# Fitting a minibinder to the helices of a HEPN domain-containing protein

How do you grip a surface where oily side chains lie interleaved with charges? Our target, a HEPN domain-containing protein, presents leucines, isoleucines and tyrosines among lysines, arginine and glutamates. Covering the nonpolar groups is favorable, but burying a charge without a partner is costly.

Here is the target: MYESQELEFKNIHEAASEIRKIDVSEECVRIMSKKAVFLCIKLHNVRNAVANILKQEMISAKGDATVSQYTVNCAKENTDVLLMGTLSQYLCLISKMRLQGYYMGEKKAEYDAVASDIEKILKPRLQKK

And here is our starting minibinder, 69 residues long: GSEIRKALLEIAEIDDAVDQFFAVSDFADKYGKEAAEILAGYLQAFAENIDRPGKVVRLFREMIRNYLQ

Structure prediction before any mutation:
């Protein structure tokens, strides 16, 4: 009846192409295309303080993250982190991590490095036309 | 300085929110310490307005104008 289709998009341009067919504004296309591309990003050996902030900020952005069960009780000092979300949620996360960095004094560079690593992965999905 | 002024004026010409985001990221790599206040303002505005990209571009243009007064 509805002739439903499963679709998967590698980048915002593929998503924008399909969204535009629904007769929406170009502003809507820009907003929605970033919500139609999902990825998981794994970071290795992240210091517990940073990992906890990553999880909190990604959940706040409506994505999610997995950290080790030993992060809370400090049984280990570091954890791998698996982030899950859309491009829109990652852009929000990057901004929040860089903002957190301004409150970290000499540890600012660590937060900027996490943000930069994520940003490099996102770039080819956002900037190709 | 004059380098920061020139860089911010170039960013103010960007109409696309994603292009602006990456241009600000490059600016922050060079001037993050010197321009901390305007950068923190941008990061907050971007995160709060993720679904209003036109608003983010306009807000940052206003912040740049105020910063360069």
């Amino acid at each position: 009846m509805y002739e439903s289709q499963e679709l998967e998009f590698k980048n915002i341009h593929e998503a924008a192409s399909e969204i535009r067919k629904i007769d929406v504004s170009e502003e809507c296309v820009r907003i929605m295309s970033k919500k139609a591309v999902f990825l998981c990003i794994k970071l290795h050996n992240v210091r517990n303080a940073v990992a906890n902030i990553l999880k909190q900020e990604m959940i706040s952005a409506k994505g999610d993250a997995t950290v080790s069960q030993y992060t809370v009780n400090c049984a280990k000092e570091n954890t791998d982190v698996l982030l899950m979300g859309t491009l829109s949620q990652y852009l929000c996360l990057i901004s929040k991590m860089r903002l957190q960095g301004y409150y970290m004094g000499e540890k600012k560079a660590e937060y900027d490095a996490v943000a930069s690593d994520i940003e490099k992965i996102l770039k080819p999905r956002l900037q190709k036309k | 300085g004059s380098e920061i002024r020139k860089a911010l004026l170039e960013i103010a010409e960007i109409d696309d929110a994603v292009d602006q985001f990456f241009a600000v990221s490059d600016f922050a790599d060079k001037y993050g310490k010197e321009a901390a206040e305007i950068l923190a303002g941008y990061l907050q505005a971007f995160a709060e307005n993720i679904d209003r990209p036109g608003k983010v571009v306009r807000l940052f243009r206003e912040m740049i104008r105020n910063y360069l007064q």

Every structure and every change in binding here is a computer prediction, with nothing measured at the bench.

At the outset, binder helix 2 sets F21 and F22 against a patch that includes target L91, I94 and L126. Helix 3 runs from target Y102 past L99 to L91, and the following loop reaches target C92 and K35. Each mutant is made from the best design so far, the current lead.

## S25R, D26E and F46L

With S25R, D26E and F46L, predicted binding is far weaker. In the lead, binder S25 hydrogen-bonds to target E119, and binder F46 rests on target L91. Arginine may crowd the first site and leucine underfill the second, but the mutant has no reliable pose to inspect.

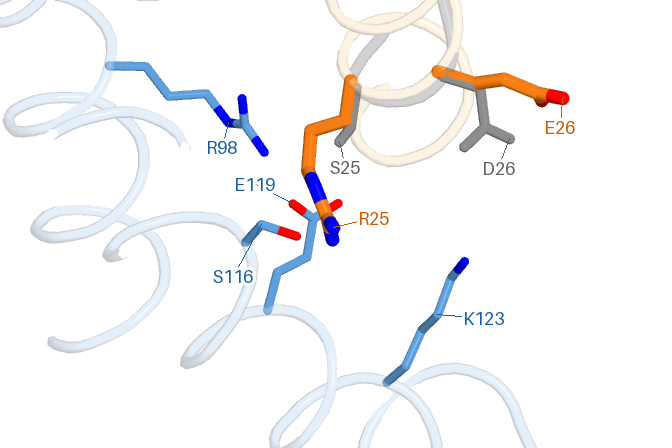
S25R and D26E are overlaid on the earlier pose, with old side chains gray, new ones orange, and target R98, S116, E119 and K123 blue. These views use one predicted model apiece and draw its polar contacts as dashes; a bond that most other predictions lack is treated as absent in the text.

## F21I, F46R and D51T

Together, F21I, F46R and D51T score far below the starting design. Both rings covering target L91 disappear, as does the charge that pairs with target K35. Any of these losses could explain why no convincing complex emerges.

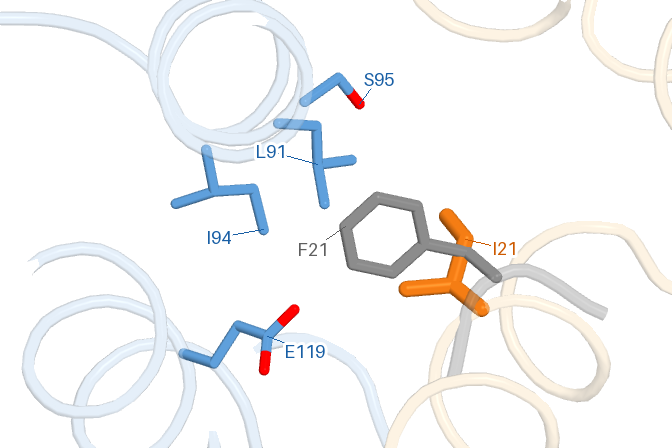
F21I is shown with target L91, I94, S95 and E119.

## A36I and I50S

Pairing A36I with I50S is predicted to be strongly deleterious. Binder A36 lies against target Y102, and binder I50 against target C92. The mutant's placement is uncertain, so crowding at the first site and lost nonpolar contact at the second are only guesses.

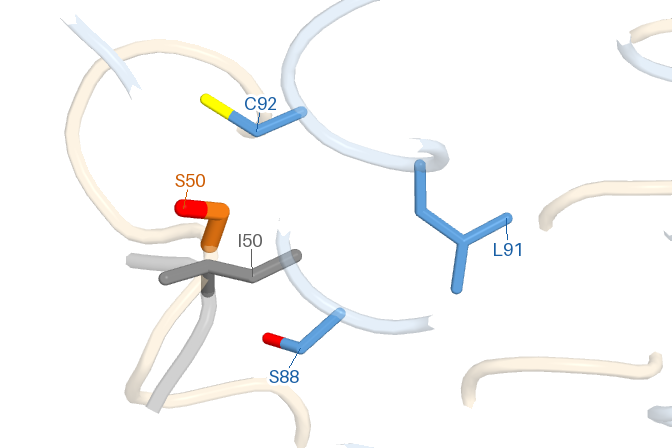
I50S appears beside target S88, L91 and C92.

## A36P and A40M

A36P with A40M is expected to enhance affinity. Both alanines touch target Y102 from helix 3. Proline keeps that contact near the start of the helix, where its rigid backbone is often tolerated, while methionine spans target L99, Y102 and Y103. That wider coverage plausibly helps, though we cannot separate the two mutations. Both enter the current lead.

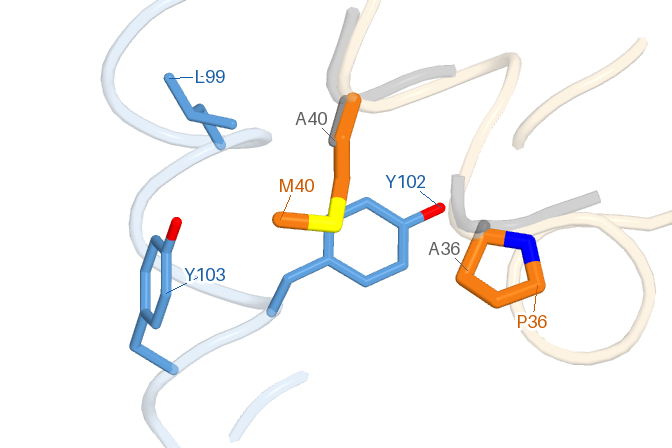
A40M and A36P are shown with target L99, Y102 and Y103.

## A28D

On its own, A28D makes predicted binding much weaker. Binder A28, in helix 2, only grazes target R98. You might expect an acid to suit that neighbor, yet no dependable pose results. Perhaps stripping water from aspartate costs more than the pairing repays.

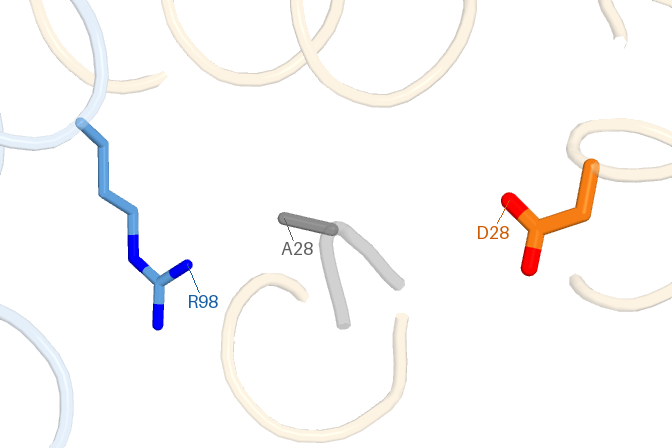
A28D is overlaid on the earlier pose beside target R98.

## L39T, Q44R and I50V

The mutant carrying L39T, Q44R and I50V scores above the current lead and replaces it. In helix 3, threonine retains the contact with target Y102, while arginine still lies on target L99 and adds a hydrogen bond to target Y103. In the loop, valine settles against target C92, which isoleucine by now only brushes. Binder K33 also meets target K108. The credit could belong to any of the three mutations.

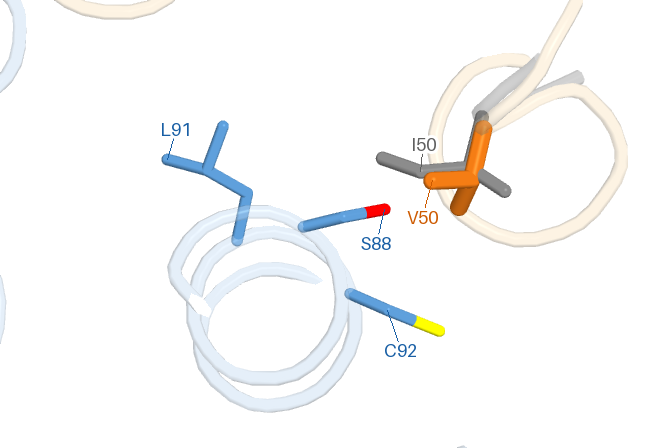
I50V appears with target S88, L91 and C92.

## S25L

S25L is predicted to be beneficial, and we carry it forward. Serine's hydrogen bond to target E119 gives way to leucine packing against both I94 and E119 of the target. Nonpolar coverage seems worth more here than that bond.

The surroundings shift too. Binder L43 gains a backbone hydrogen bond to target S95, and binder D26 approaches the like-charged target E119. Contacts fade between binder V18, F22 and K33 and target L126, Q127 and K108, respectively.

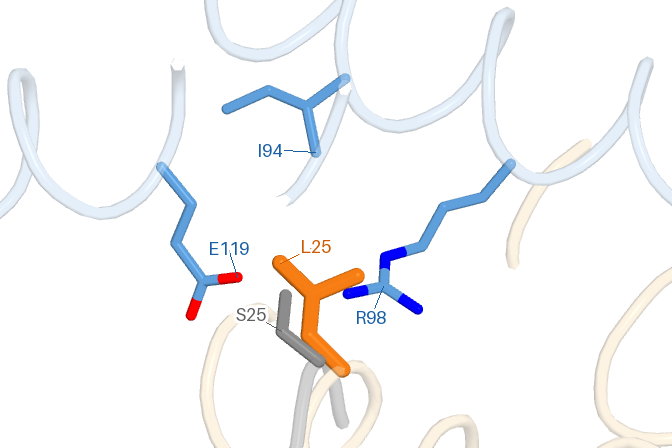
S25L is shown among target I94, R98 and E119.

## A28D, A47S and G54S

Combining A28D, A47S and G54S is expected to reduce affinity sharply. In the lead, binder A47 contacts target K96, and binder G54 skims target E27. The mutant cannot be placed with confidence. Suspicion falls on A28D, given its earlier result alone.

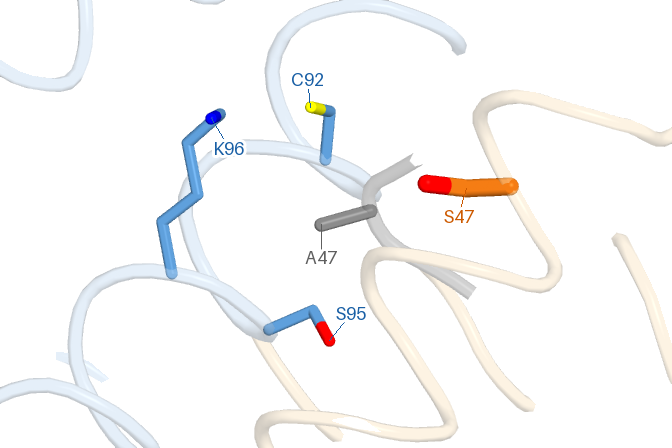
A47S is overlaid on the earlier pose near target C92, S95 and K96.

## F21N, F22I and D51Y

Predicted binding falls steeply with F21N, F22I and D51Y. Binder F21 covers target L91 and I94, binder F22 lies along target E119, K123 and L126, and binder D51 pairs with target K35. Removing two broad rings and a salt bridge probably costs too much, although we have no trustworthy pose to check.

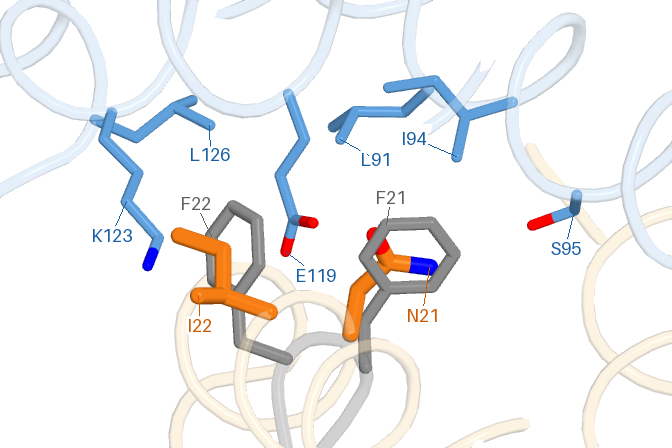
F22I and F21N appear with target L91, I94, S95, E119, K123 and L126.

## V18I, L25M and G32L

V18I, L25M and G32L together score far below the current lead. Along helix 2, isoleucine gains contact with target L126, but methionine trades target I94 for R98. Leucine at 32 leans on target Y102 and K108 in place of glycine's backbone hydrogen bond to that tyrosine, which binder T39 also leaves. The new contacts apparently fail to repay the old.

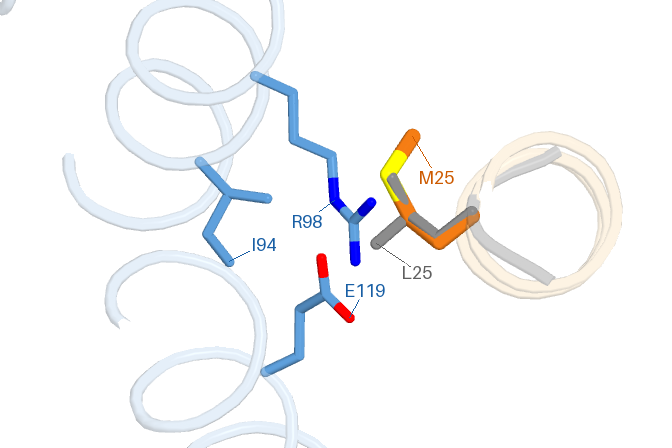
L25M is shown with target I94, R98 and E119.

## A28D and A47S

A28D plus A47S is predicted to be very harmful. Serine keeps alanine's contact with target K96, and aspartate even gains a salt bridge to target R98 and a hydrogen bond to target Y102. However, it also sits near the negative target D112, and binder L43 loses its backbone bond to target S95. Repulsion or charge burial may outweigh the attractive contacts.

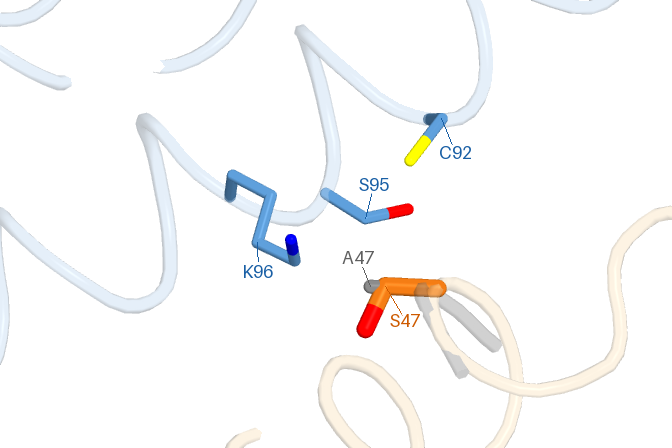
A47S appears beside target C92, S95 and K96.

## A7S and G54S

A7S with G54S is predicted to be neutral, so the lead stands. Binder position 7, in helix 1, makes no lasting target contact either way. Serine 54, in binder helix 4, adds a hydrogen bond to target E27 without evident benefit.

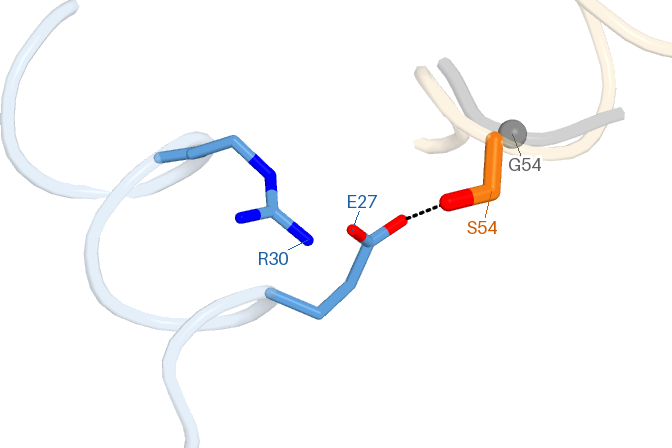
G54S is shown with target E27 and R30.

## L25D, T39M and M40W

For L25D, T39M and M40W, expected affinity drops greatly. Aspartate puts a negative charge where leucine meets target I94 and E119, and the two larger side chains may crowd target Y102. Without a credible pose, both explanations remain inferences.

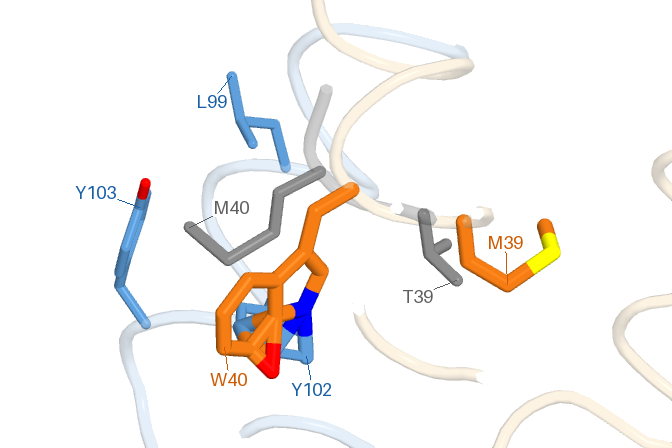
M40W and T39M appear with target L99, Y102 and Y103.

## A47S

A47S alone scores about level with the current lead and is not kept. Either side chain rests against target K96. This points to A28D as the damaging member of their earlier pairing.

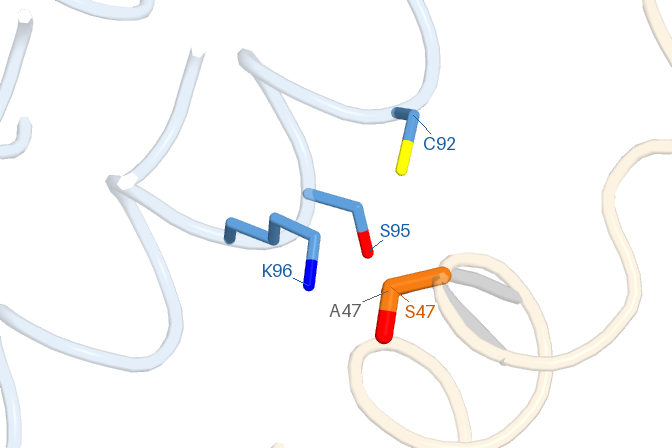
A47S is shown near target C92, S95 and K96.

## A47S and G54S

A47S and G54S together leave predicted binding essentially unchanged, and the lead stays. The contact with target K96 persists, while binder S54 hydrogen-bonds to target E27 through both backbone and side chain. These bonds may merely replace ones made to water.

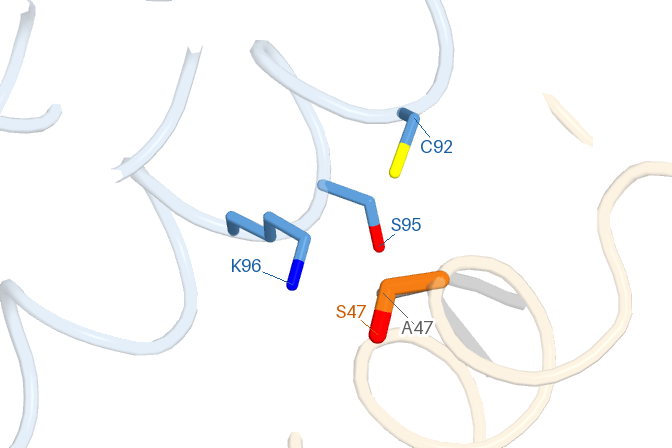
Target C92, S95 and K96 are drawn around A47S.

## G54S

By itself, G54S is predicted to be harmless but no improvement, and it is not adopted. A glancing contact with target E27 again becomes a hydrogen bond, which reminds us that an added bond need not strengthen a complex.

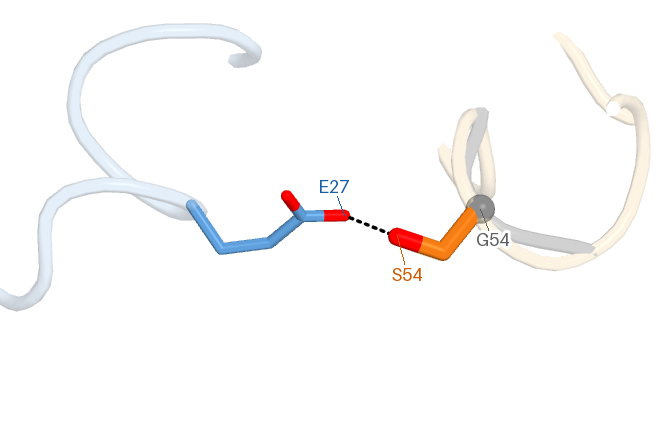
G54S appears beside target E27.

## A36P, A40M, L39T, Q44R, I50V and S25L together

The best design overall carries these six mutations. Its predicted binding is far stronger than the starting design's, and its interface is modelled with confidence.

Its sequence is: GSEIRKALLEIAEIDDAVDQFFAVLDFADKYGKEAPEITMGYLRAFAENVDRPGKVVRLFREMIRNYLQ

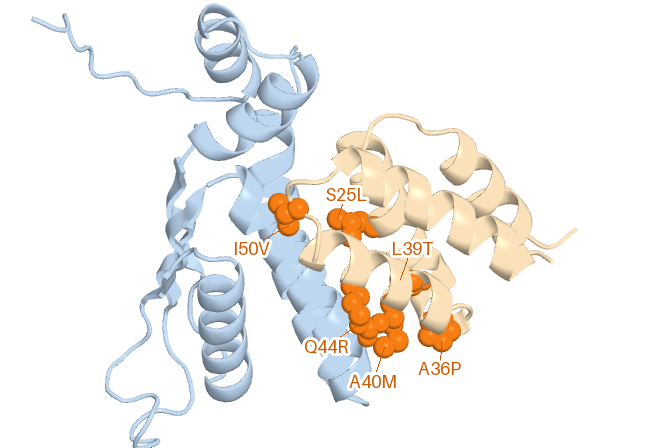
The whole final complex shows the target in pale blue and the binder in pale orange, with side chains changed from the start as orange spheres.

So what does this target want? On binder helix 2, the predictions favor substantial nonpolar side chains: F21, F22 and L25 cover target L91, I94, L126 and neighboring charged residues. On helix 3, they favor compact P36 and T39 against target Y102, flexible M40 and L43 around target L99, and R44 bonding to target Y103. Binder F46, a small residue at 47, V50 and P53 continue the packing. Binder G32 supplies a backbone hydrogen bond, while binder D29 and D51 pair with target R98 and K35. Among the gains, only S25L is isolated, so the others are supported as groups.

The predictions argue against aspartate at binder position 28, and against combinations that strip out the phenylalanines, put charge at 25 or add bulk at 32. Above all, they favor well-fitted nonpolar coverage over extra hydrogen bonds at the rim.